The target is a DUF6984 domain-containing protein from Betaproteobacteria.

Target sequence: MRTLLDDEIPLLRRLLVLGGRQERTDHLLIEPLADGGMGSFRIGEFAAVRKLGYTAAEVHFSDADGILVTAVLNVDTQDQLFEVDVWKVDFSSLQRWPIEGAMASVPSSPLLLRTGSPPSEL

Starting nanobody, numbered sequentially along the chain: QVQLQESGGGLVQAGGSLRLSCAASGSIRGIRLMGWYRQAPGKQRELVAVIIGGIIQYADSVKGRFTISRDNAKNTVYLQMDSLRPEDTAVYYCNAAVYSSGYTQYWGQGTQVTVSS

The predicted pose of the binder on its target:
């Protein structure tokens, strides 16, 4: 386990803002996941039995090679930060962590997500 | 539990066209991204095209020849493949990325596309 590197912080900070989360980043302990170098990491106690609760936020950015990357912030069933799951769509290693202005959230017309909201504003 | 069913593969001459379809069923509410990947004999599986919301990414090798599209009402993605070349010969796999209990990927069984010269 280790603290976040400076290059990793903008992604998590943006996800926290989009997810309405207030956690500070400067003392979070993380463990990188074995995902082929795409950049996923678990947050907090790695060895504890924890269950995924929900996804709080999603962003997209382009890697240095122009390939689309998607990242989500997951929260456990105890409402604690659980992981940042990073997926580069060609499965190659992440070449560059994004800066604050280089990330976009999911557009206002989400792909198949129906939350059961009739009459739906979405 | 997402199931993906590909169709539309086959044998075609160079310069020809095919349209692949992939229908998603099961617990589809969490699907965020759908797309197509391909694997030629002796090679690693590679990106062809993906769609998430209104954002589309193509592999450079297929830009201008292939078009991905989606029918949200049918939870189906299509790959229109024009100006086919022998190097497009591969098994084409449908992929869906789901976020409902983590970010999980599902794969179809694949459909063979063979482009003869």
């Amino acid at each position: 386990m280790r603290t976040l590197l400076d290059d990793e912080i903008p992604l998590l900070r943006r996800l926290l803002v989009l997810g309405g989360r207030q956690e500070r980043t400067d003392h979070l302990l993380i463990e990188p996941l074995a995902d082929g170098g795409m950049g996923s990491f678990r947050i907090g106690e790695f060895a504890a039995v924890r269950k995924l609760g929900y996804t709080a936020a999603e962003v997209h950015f382009s890697d240095a090679d122009g390939i689309l990357v998607t990242a989500v912030l997951n929260v456990d069933t105890q409402d604690q930060l659980f992981e940042v799951d990073v997926w580069k769509v060609d499965f190659s290693s992440l070449q560059r962590w994004p800066i604050e202005g280089a990330m976009a959230s999911v557009p206002s017309s989400p792909l198949l997500l129906r939350t059961g909201s009739p009459p739906s504003e979405l | 539990q997402v199931q993906l069913q590909e169709s539309g593969g086959g044998l075609v001459q160079a310069g020809g066209s095919l349209r692949l379809s992939c229908a998603a069923s099961g617990s589809i509410r969490g699907i965020r991204l759908m797309g197509w990947y391909r694997q030629a004999p002796g090679k690693q599986r590679e990106l062809v095209a993906v769609i998430i919301g209104g954002i589309i990414q193509y592999a450079d090798s297929v830009k201008g020849r292939f078009t991905i599209s989606r029918d949200n009402a049918k939870n189906t993605v299509y790959l229109q493949m024009d100006s086919l070349r022998p190097e497009d010969t591969a098994v084409y796999y449908c992929n869906a990325a789901v976020y409902s209990s983590g970010y999980t990927q599902y794969w179809g069984q694949g459909t063979q596309v063979t482009v003869s010269s």

All structures and binding outcomes here are a computer model's predictions, and none has been measured.

## Mutant 1

What does Arg32Ile, in CDR1, do to the starting nanobody? Predicted affinity falls, so the starting design remains the incumbent, the best so far. Arg32 forms a salt bridge with target Glu58 and rests against target Val106, whereas the mutant cannot be placed reliably. Isoleucine has no charge to pair with glutamate, which is a likely reason.

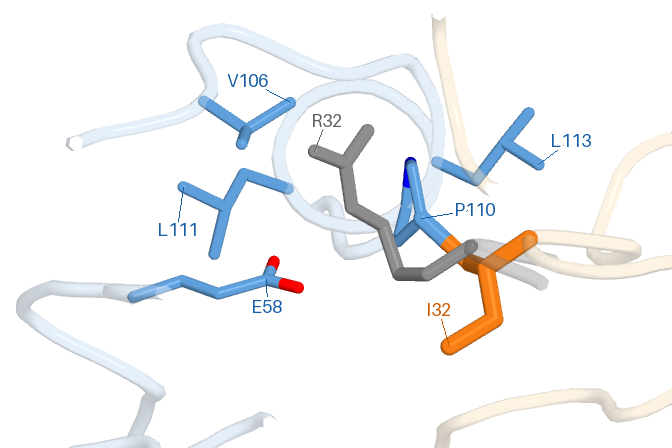
Arg32Ile near target Glu58 and Val106, with the old side chain gray, the new one orange and target residues blue. Each close-up shows one of several predicted models, with close polar atoms joined by dashes; the description keeps to bonds found in a majority of the models.

## Mutant 2

How does Arg32Lys + Gln105Ala fare? By the model, it is less likely to bind, and it is dropped. Lysine keeps the charge that pairs with target Glu58, while alanine removes most of a CDR3 side chain lying against target Trp87 and Phe91. No dependable structure emerges, and either mutation could be responsible.

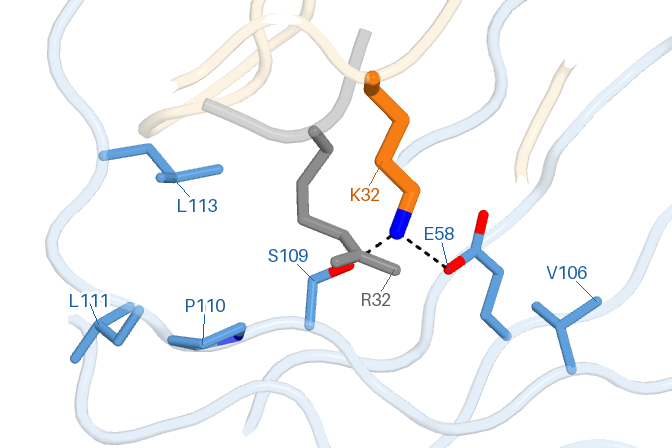
Arg32Lys with target Glu58, Val106 and Leu111.

## Mutant 3

What happens when Val50Met + Ser101His + Gly102Val enlarges three residues at once? The modelled interface deteriorates, and the incumbent stays. Val50 in CDR2 sits against target Val89. In CDR3, Ser101 and Gly102 graze target Leu52, with Gly102 also near target Asn74. The added bulk may fit poorly, but the mutant's placement is too uncertain to show where.

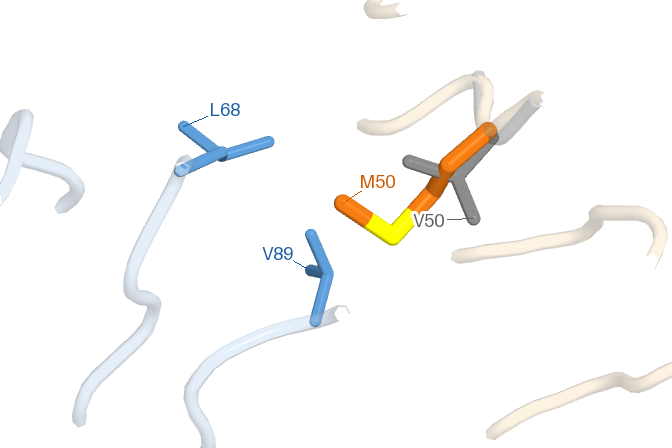
Val50Met laid onto the earlier design's pose, beside target Leu68 and Val89.

## Mutant 4

How does CDR1 take to Gly30Arg + Leu33Phe? Predicted affinity drops, and neither mutation is kept. Gly30 has no lasting contact, while Leu33 lies against target Trp87. The model finds no convincing arrangement for the mutant. A phenyl ring might crowd the tryptophan, or the loop might need glycine's flexibility.

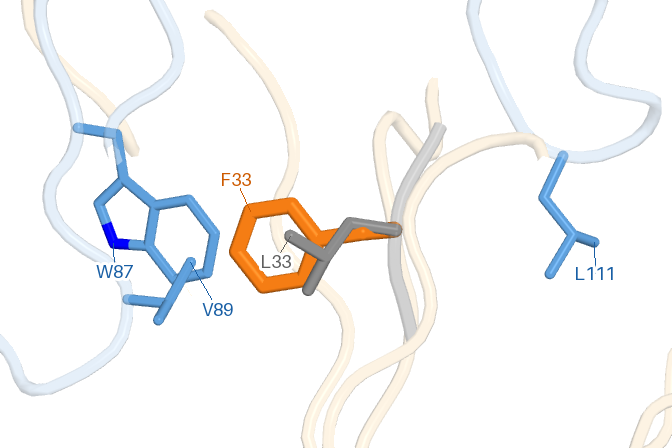
Leu33Phe with target Trp87, Val89 and Leu111.

## Mutant 5

What comes of making CDR3 less polar with Asn95Leu + Tyr103Phe? Predicted affinity rises, and this mutant becomes the incumbent. Asn95 only brushes target Trp87, but Leu95 packs against it. Phe103 keeps the tyrosine's contacts with target Thr70, Val72 and Trp87 while losing Asp85. The binder shifts, and its Tyr37 stops packing against target Val89. A hydrocarbon side chain plausibly suits the broad tryptophan ring better than an amide does, though neither mutation is tested alone.

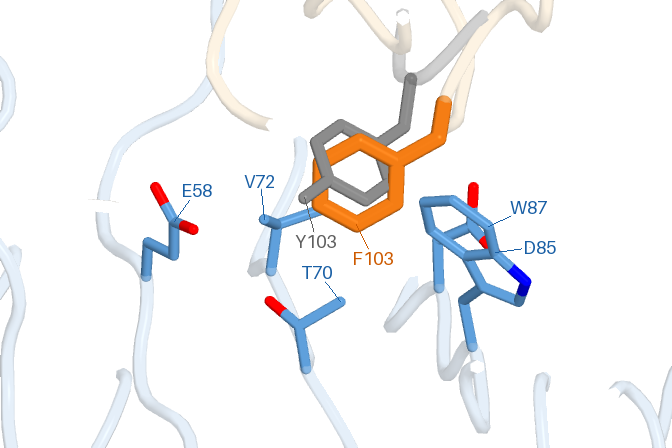
Tyr103Phe among target Thr70, Val72, Asp85 and Trp87.

## Mutant 6

Where does Leu95Trp + Gly102Asn + Gln105Val take CDR3? The modelled interface deteriorates sharply, and all three are discarded. In the incumbent, Leu95 meets target Trp87, Gln105 meets target Phe91, and the Gly102 backbone hydrogen-bonds to target Glu83. The mutant has no trustworthy pose. Tryptophan may be too large for position 95, but the other mutations also alter contacting residues.

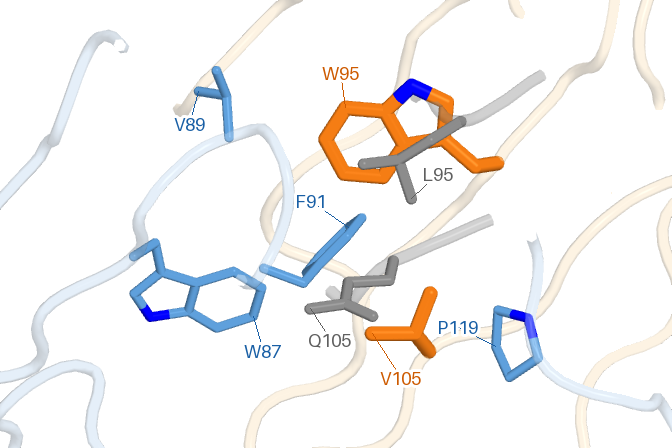
Gln105Val and Leu95Trp near target Trp87, Val89 and Phe91.

## Mutant 7

What is the net effect of Arg29Trp + Ile51Ser + Gln57Thr? Binding becomes less likely in the model, so the incumbent holds. In CDR1, Trp29 reaches target Pro118 and Pro119, where arginine had no stable partner. The shifted binder also brings its Ile52 against target Thr70, while position 51 makes no steady contact either way. In CDR2, however, Gln57 packs against target Ile67 and Leu68 and hydrogen-bonds to the Leu68 backbone, and the shorter threonine hardly reaches Leu68. That loss may outweigh the gains.

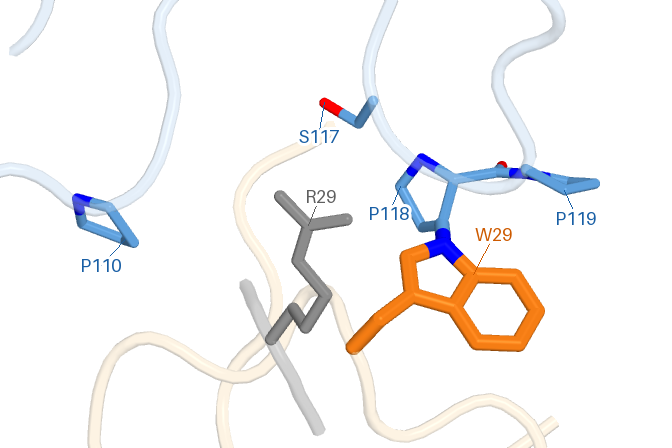
Arg29Trp beside target Pro118 and Pro119.

## Mutant 8

Does Ile52Arg + Gln57His in CDR2 change the prediction? Predicted affinity stays about level, and the incumbent is retained. Ile52 only skims target Glu58 and Leu68, whereas Arg52 hydrogen-bonds to target Thr70 and packs against it, Val72 and Trp87. His57 gives up glutamine's hold on target Ile67 and Leu68 for a hydrogen bond to Glu58 and contact with Thr70 and Trp87. The binder adopts a different pose, apparently trading one set of interactions for another of similar worth.

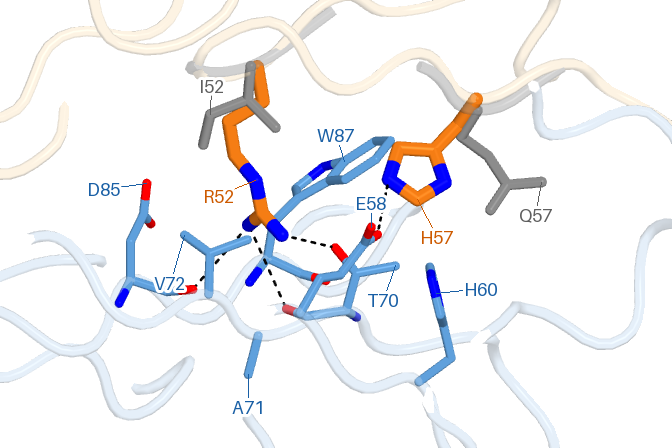
Gln57His and Ile52Arg near target Glu58, Thr70 and Trp87, with the old binder laid onto the new pose.

## Mutant 9

What do the conservative mutations Arg32Lys + Ile52Leu + Ile55Leu add up to? The modelled interface improves, and all three carry forward. Leu52 nestles against target His60, Leu68 and Val106, where isoleucine made only glancing contacts. Lys32 loses arginine's hydrogen bond to the target Pro107 backbone and just grazes Val106. Leu55 keeps target His60, but in the shifted pose both it and binder Gln57 stop packing against Leu68. Leucine branches farther from the backbone than isoleucine and may fit position 52 better, although its share of the gain is unknown.

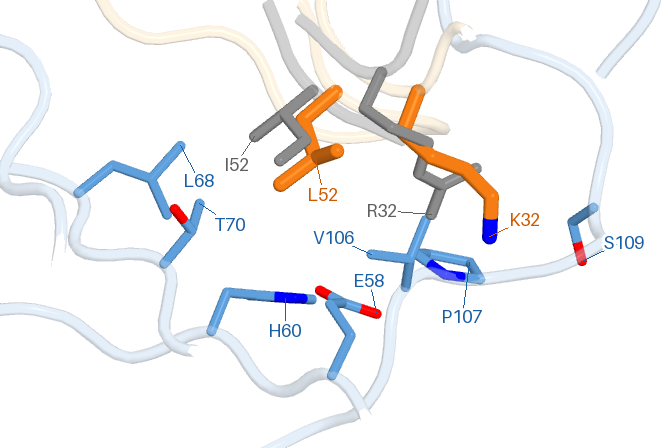
Arg32Lys and Ile52Leu with target His60, Leu68, Val106 and Pro107.

## Mutant 10

Does Val98Thr in CDR3 matter? The mutant is about as likely to bind, by the model, and is not adopted. The pose moves, but neither residue stays in touch with the target. Threonine is close to valine in shape, which may be why it is tolerated.

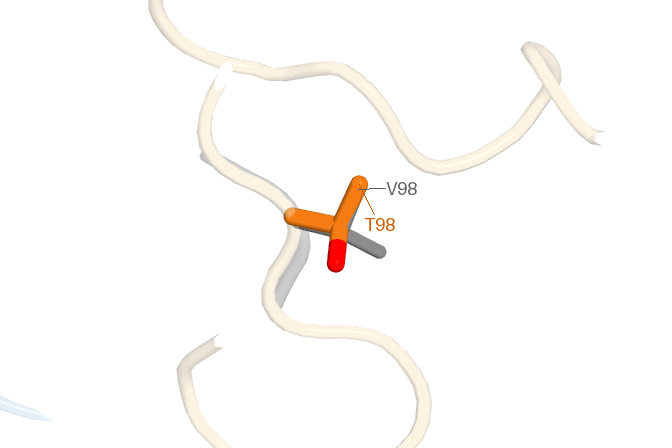
Val98Thr, with no target residue close enough to draw.

## Mutant 11

How does Leu95Tyr perform on its own? Predicted affinity falls steeply, so leucine stays. Tyrosine still lies against target Trp87, but the binder moves and its nearby Ala97 loses contact with that ring. The larger, more polar side chain seems to disturb the fit of CDR3 around Trp87, even while keeping its own contact.

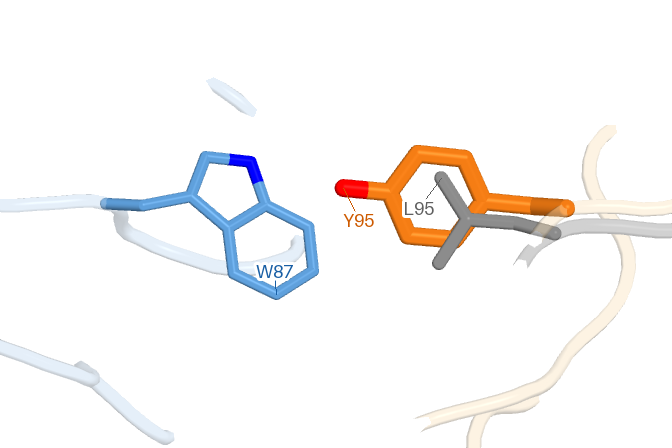
Leu95Tyr beside target Trp87.

## Mutant 12

And what of Gly54Tyr + Leu95Ile? The model makes it far less likely to bind, leaving the incumbent in place. Gly54 in CDR2 lightly touches target Pro107, Pro110 and Leu111, and Leu95 rests on target Trp87. The mutant cannot be positioned with confidence. There may be no room for a ring at 54, or position 95 may need leucine's particular shape.

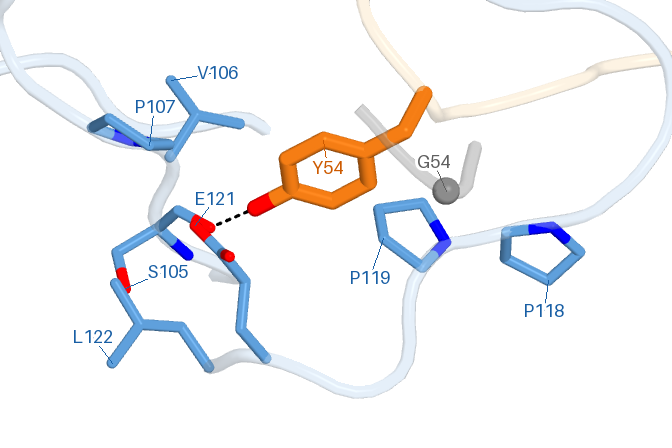
Gly54Tyr with target Val106, Pro107 and Pro119.

## Mutant 13

What follows from trimming CDR1 with Leu33Ala? Predicted affinity rises, giving a new incumbent. Alanine still contacts target Trp87, as leucine does, and the binder resettles so that its Leu52 meets target Thr70 and its Leu55 and Gln57 regain target Leu68. This mutation stands alone, so it earns the credit. The smaller side chain probably lets CDR2 sit more snugly against the target's strands.

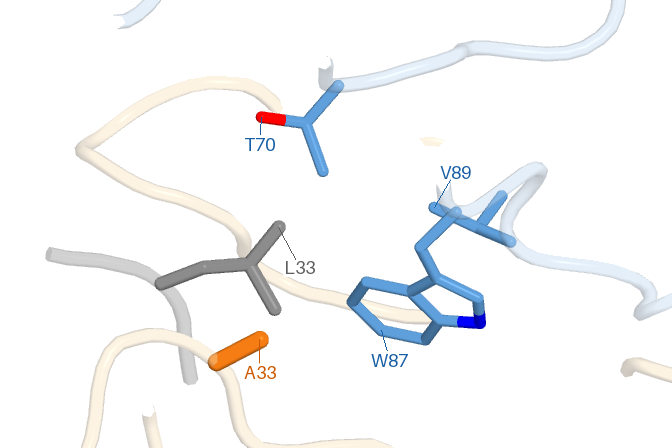
Leu33Ala with target Thr70, Trp87 and Val89.

## Mutant 14

How does CDR3 respond to Tyr99Pro + Ser100Thr + Gly102Pro? The modelled interface deteriorates, and the mutant is set aside. Tyr99 packs against target Val72, whereas Pro99 only brushes target Thr55. Positions 100 and 102 make faint contacts before and after, although binder Ser101 gains a hydrogen bond to target Glu83 as the pose adjusts. Losing the aromatic ring could explain the decline, as could constraining the loop with two prolines.

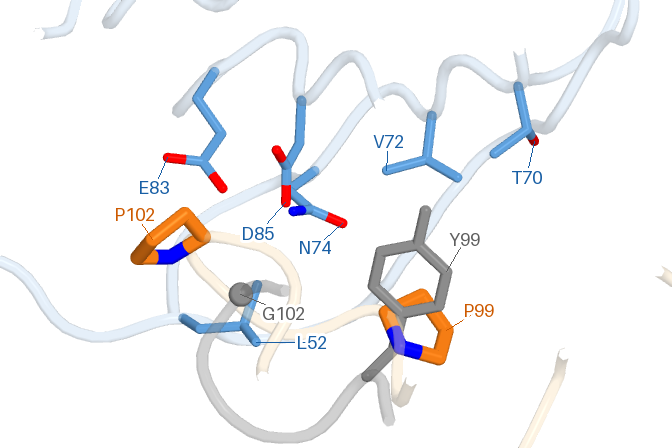
Tyr99Pro and Gly102Pro near target Val72, Glu83 and Asp85.

## Mutant 15

What does Ala97Val + Phe103His do in the same loop? The mutant is more likely to bind, by the model, and takes over as incumbent. Both positions keep their contact with target Trp87. His103 retains phenylalanine's backbone hydrogen bond to target Asp85 and adds packing and a side-chain hydrogen bond there. With the shift in pose, the binder's Ser100 backbone bonds to target Asn74 and its Ser101 to target Glu83, while its Lys32 loses a salt bridge with target Glu58. A ring that can donate a hydrogen bond seems well matched to this acidic patch, though valine may contribute too.

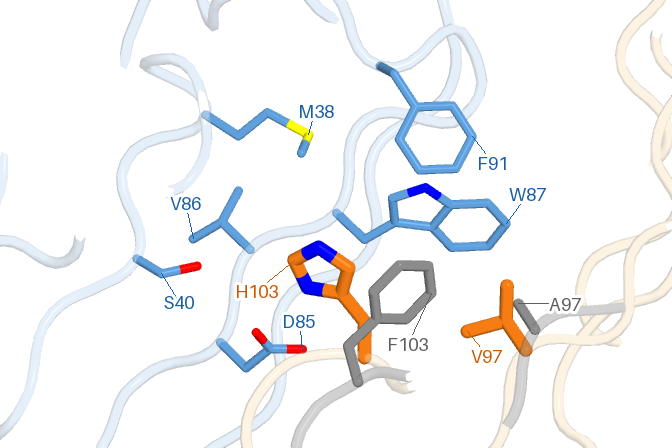
Phe103His and Ala97Val with target Asp85, Trp87 and Phe91.

## Mutant 16

How does Gln57Ile + Gly102His compare? Predicted affinity is much lower, and neither mutation survives. Ile57 still touches target Leu68 but loses glutamine's hydrogen bond to that backbone, along with contacts to Ile67 and Val89. His102 preserves the backbone bond to target Glu83. The binder shifts, restoring its Lys32 salt bridge and bringing its Ile51 and Arg70 against target Leu111, while its Leu52 leaves target His60. The missing glutamine amide is a plausible cause, but it is not isolated here.

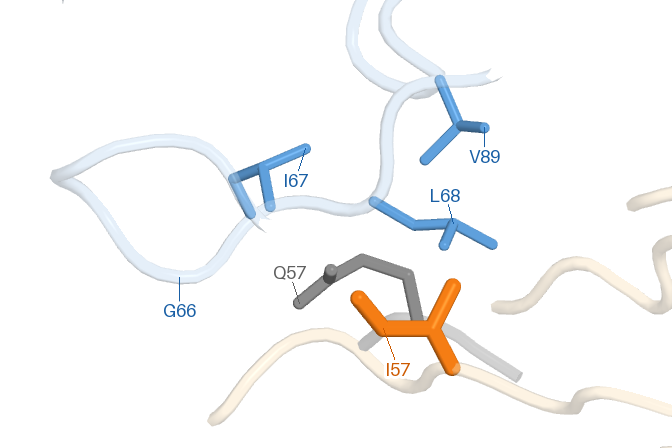
Gln57Ile beside target Ile67, Leu68 and Val89.

## Mutant 17

What does shortening a CDR2 side chain with Leu52Val do? The modelled interface is about as good as before, and leucine is retained. Valine keeps target Leu68 and Thr70 and exchanges His60 for Trp87. In the adjusted pose, binder Lys32 bonds with target Glu58 and Thr70, and binder Leu55 reaches target Pro107. These changes appear to balance out.

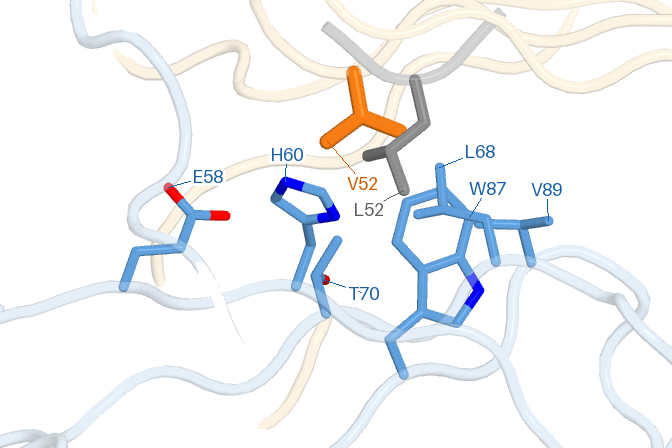
Leu52Val among target His60, Leu68, Thr70 and Trp87.

## Mutant 18

What happens when Lys32Pro + Leu52Ala + Ser100Arg alters all three CDRs? Predicted affinity falls a long way, and the incumbent stands. Pro32 loses lysine's light contacts, and Ala52 scarcely reaches target His60, Leu68 and Thr70, which leucine packs against. Arg100 lies against target Leu52 but lacks serine's backbone bond to target Asn74. As the binder moves, its Tyr99 leaves target Glu58 and gains Thr70, and its Ser101 loses target Glu83. Thinner packing and broken hydrogen bonds probably both count.

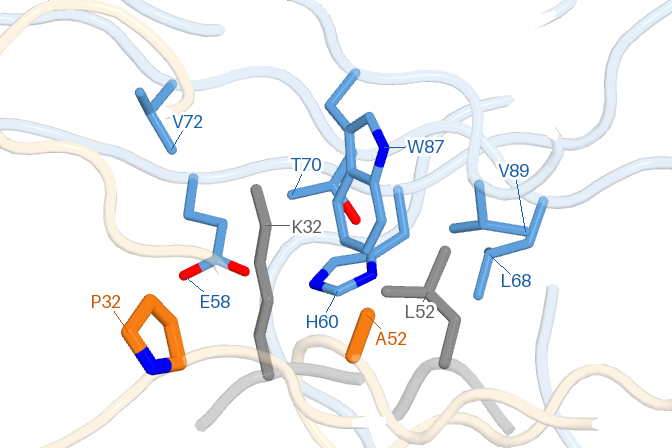
Leu52Ala and Lys32Pro with target Glu58, His60, Leu68 and Thr70.

## Mutant 19

What results from exchanging one CDR3 ring for another with Tyr99His? The modelled interface deteriorates greatly, so tyrosine stays. Tyr99 hydrogen-bonds to target Glu58 and packs against it, Val72 and Leu111, while histidine only grazes Glu58 and Val72. The pose shifts, the backbone bonds from binder Ser100 and Gly102 disappear, and binder Leu52 loses target His60. Tyrosine's longer reach and its hydroxyl appear to help hold the loop in place.

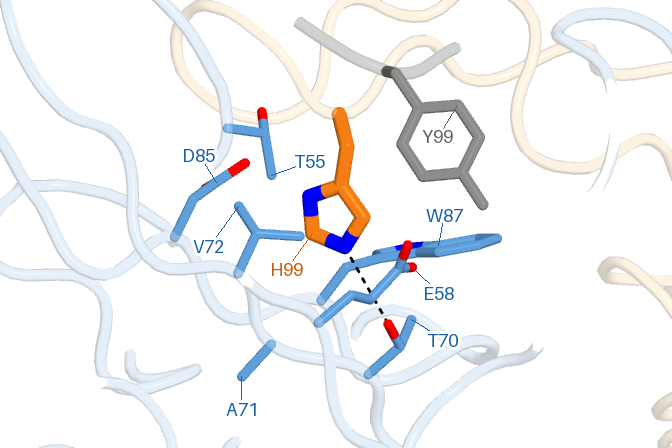
Tyr99His near target Glu58, Thr70 and Val72.

## The final design and what the target favors

The best design is mutant 15, whose predicted affinity is far above the start's and whose interface is modelled with confidence. It carries Arg32Lys + Leu33Ala + Ile52Leu + Ile55Leu + Asn95Leu + Ala97Val + Tyr103His.

Final sequence: QVQLQESGGGLVQAGGSLRLSCAASGSIRGIKAMGWYRQAPGKQRELVAVILGGLIQYADSVKGRFTISRDNAKNTVYLQMDSLRPEDTAVYYCLAVVYSSGHTQYWGQGTQVTVSS

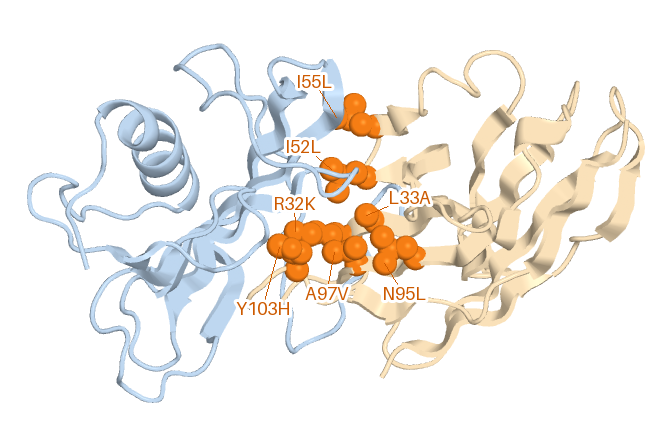
The final complex, with the target pale blue, the binder pale orange and side chains that differ from the start as orange spheres.

The predictions favor compact nonpolar side chains around the target's Trp87, Val89 and Phe91. Binder Ala33 and Val97 meet Trp87, Val50 meets Val89, and Leu95 joins Gln105 and the framework's Tyr37 and Trp107 against Phe91. Tyr37 also hydrogen-bonds to the Val89 backbone, and binder Leu47 rests on target Asp90.

In CDR2, they favor medium-sized aliphatic residues near target His60, Leu68 and Thr70, with leucine or valine at 52 and leucine at 55. Glutamine at 57 supplies a hydrogen bond to the Leu68 backbone.

Toward the target's polar and acidic residues, the model prefers hydrogen-bonding partners in CDR3. Binder Tyr99 pairs with target Glu58, Ser101 with Glu83 and His103 with Asp85, while the loop's backbone bonds to Asn74, Glu83 and Asp85.

The clearest things to avoid, each tested alone, are tyrosine at binder position 95, histidine at 99 and isoleucine at 32. Combined mutations suggest, less firmly, avoiding extra bulk at 33, tryptophan or isoleucine at 95, threonine or isoleucine at 57, alanine at 52, and prolines in the contacting loops.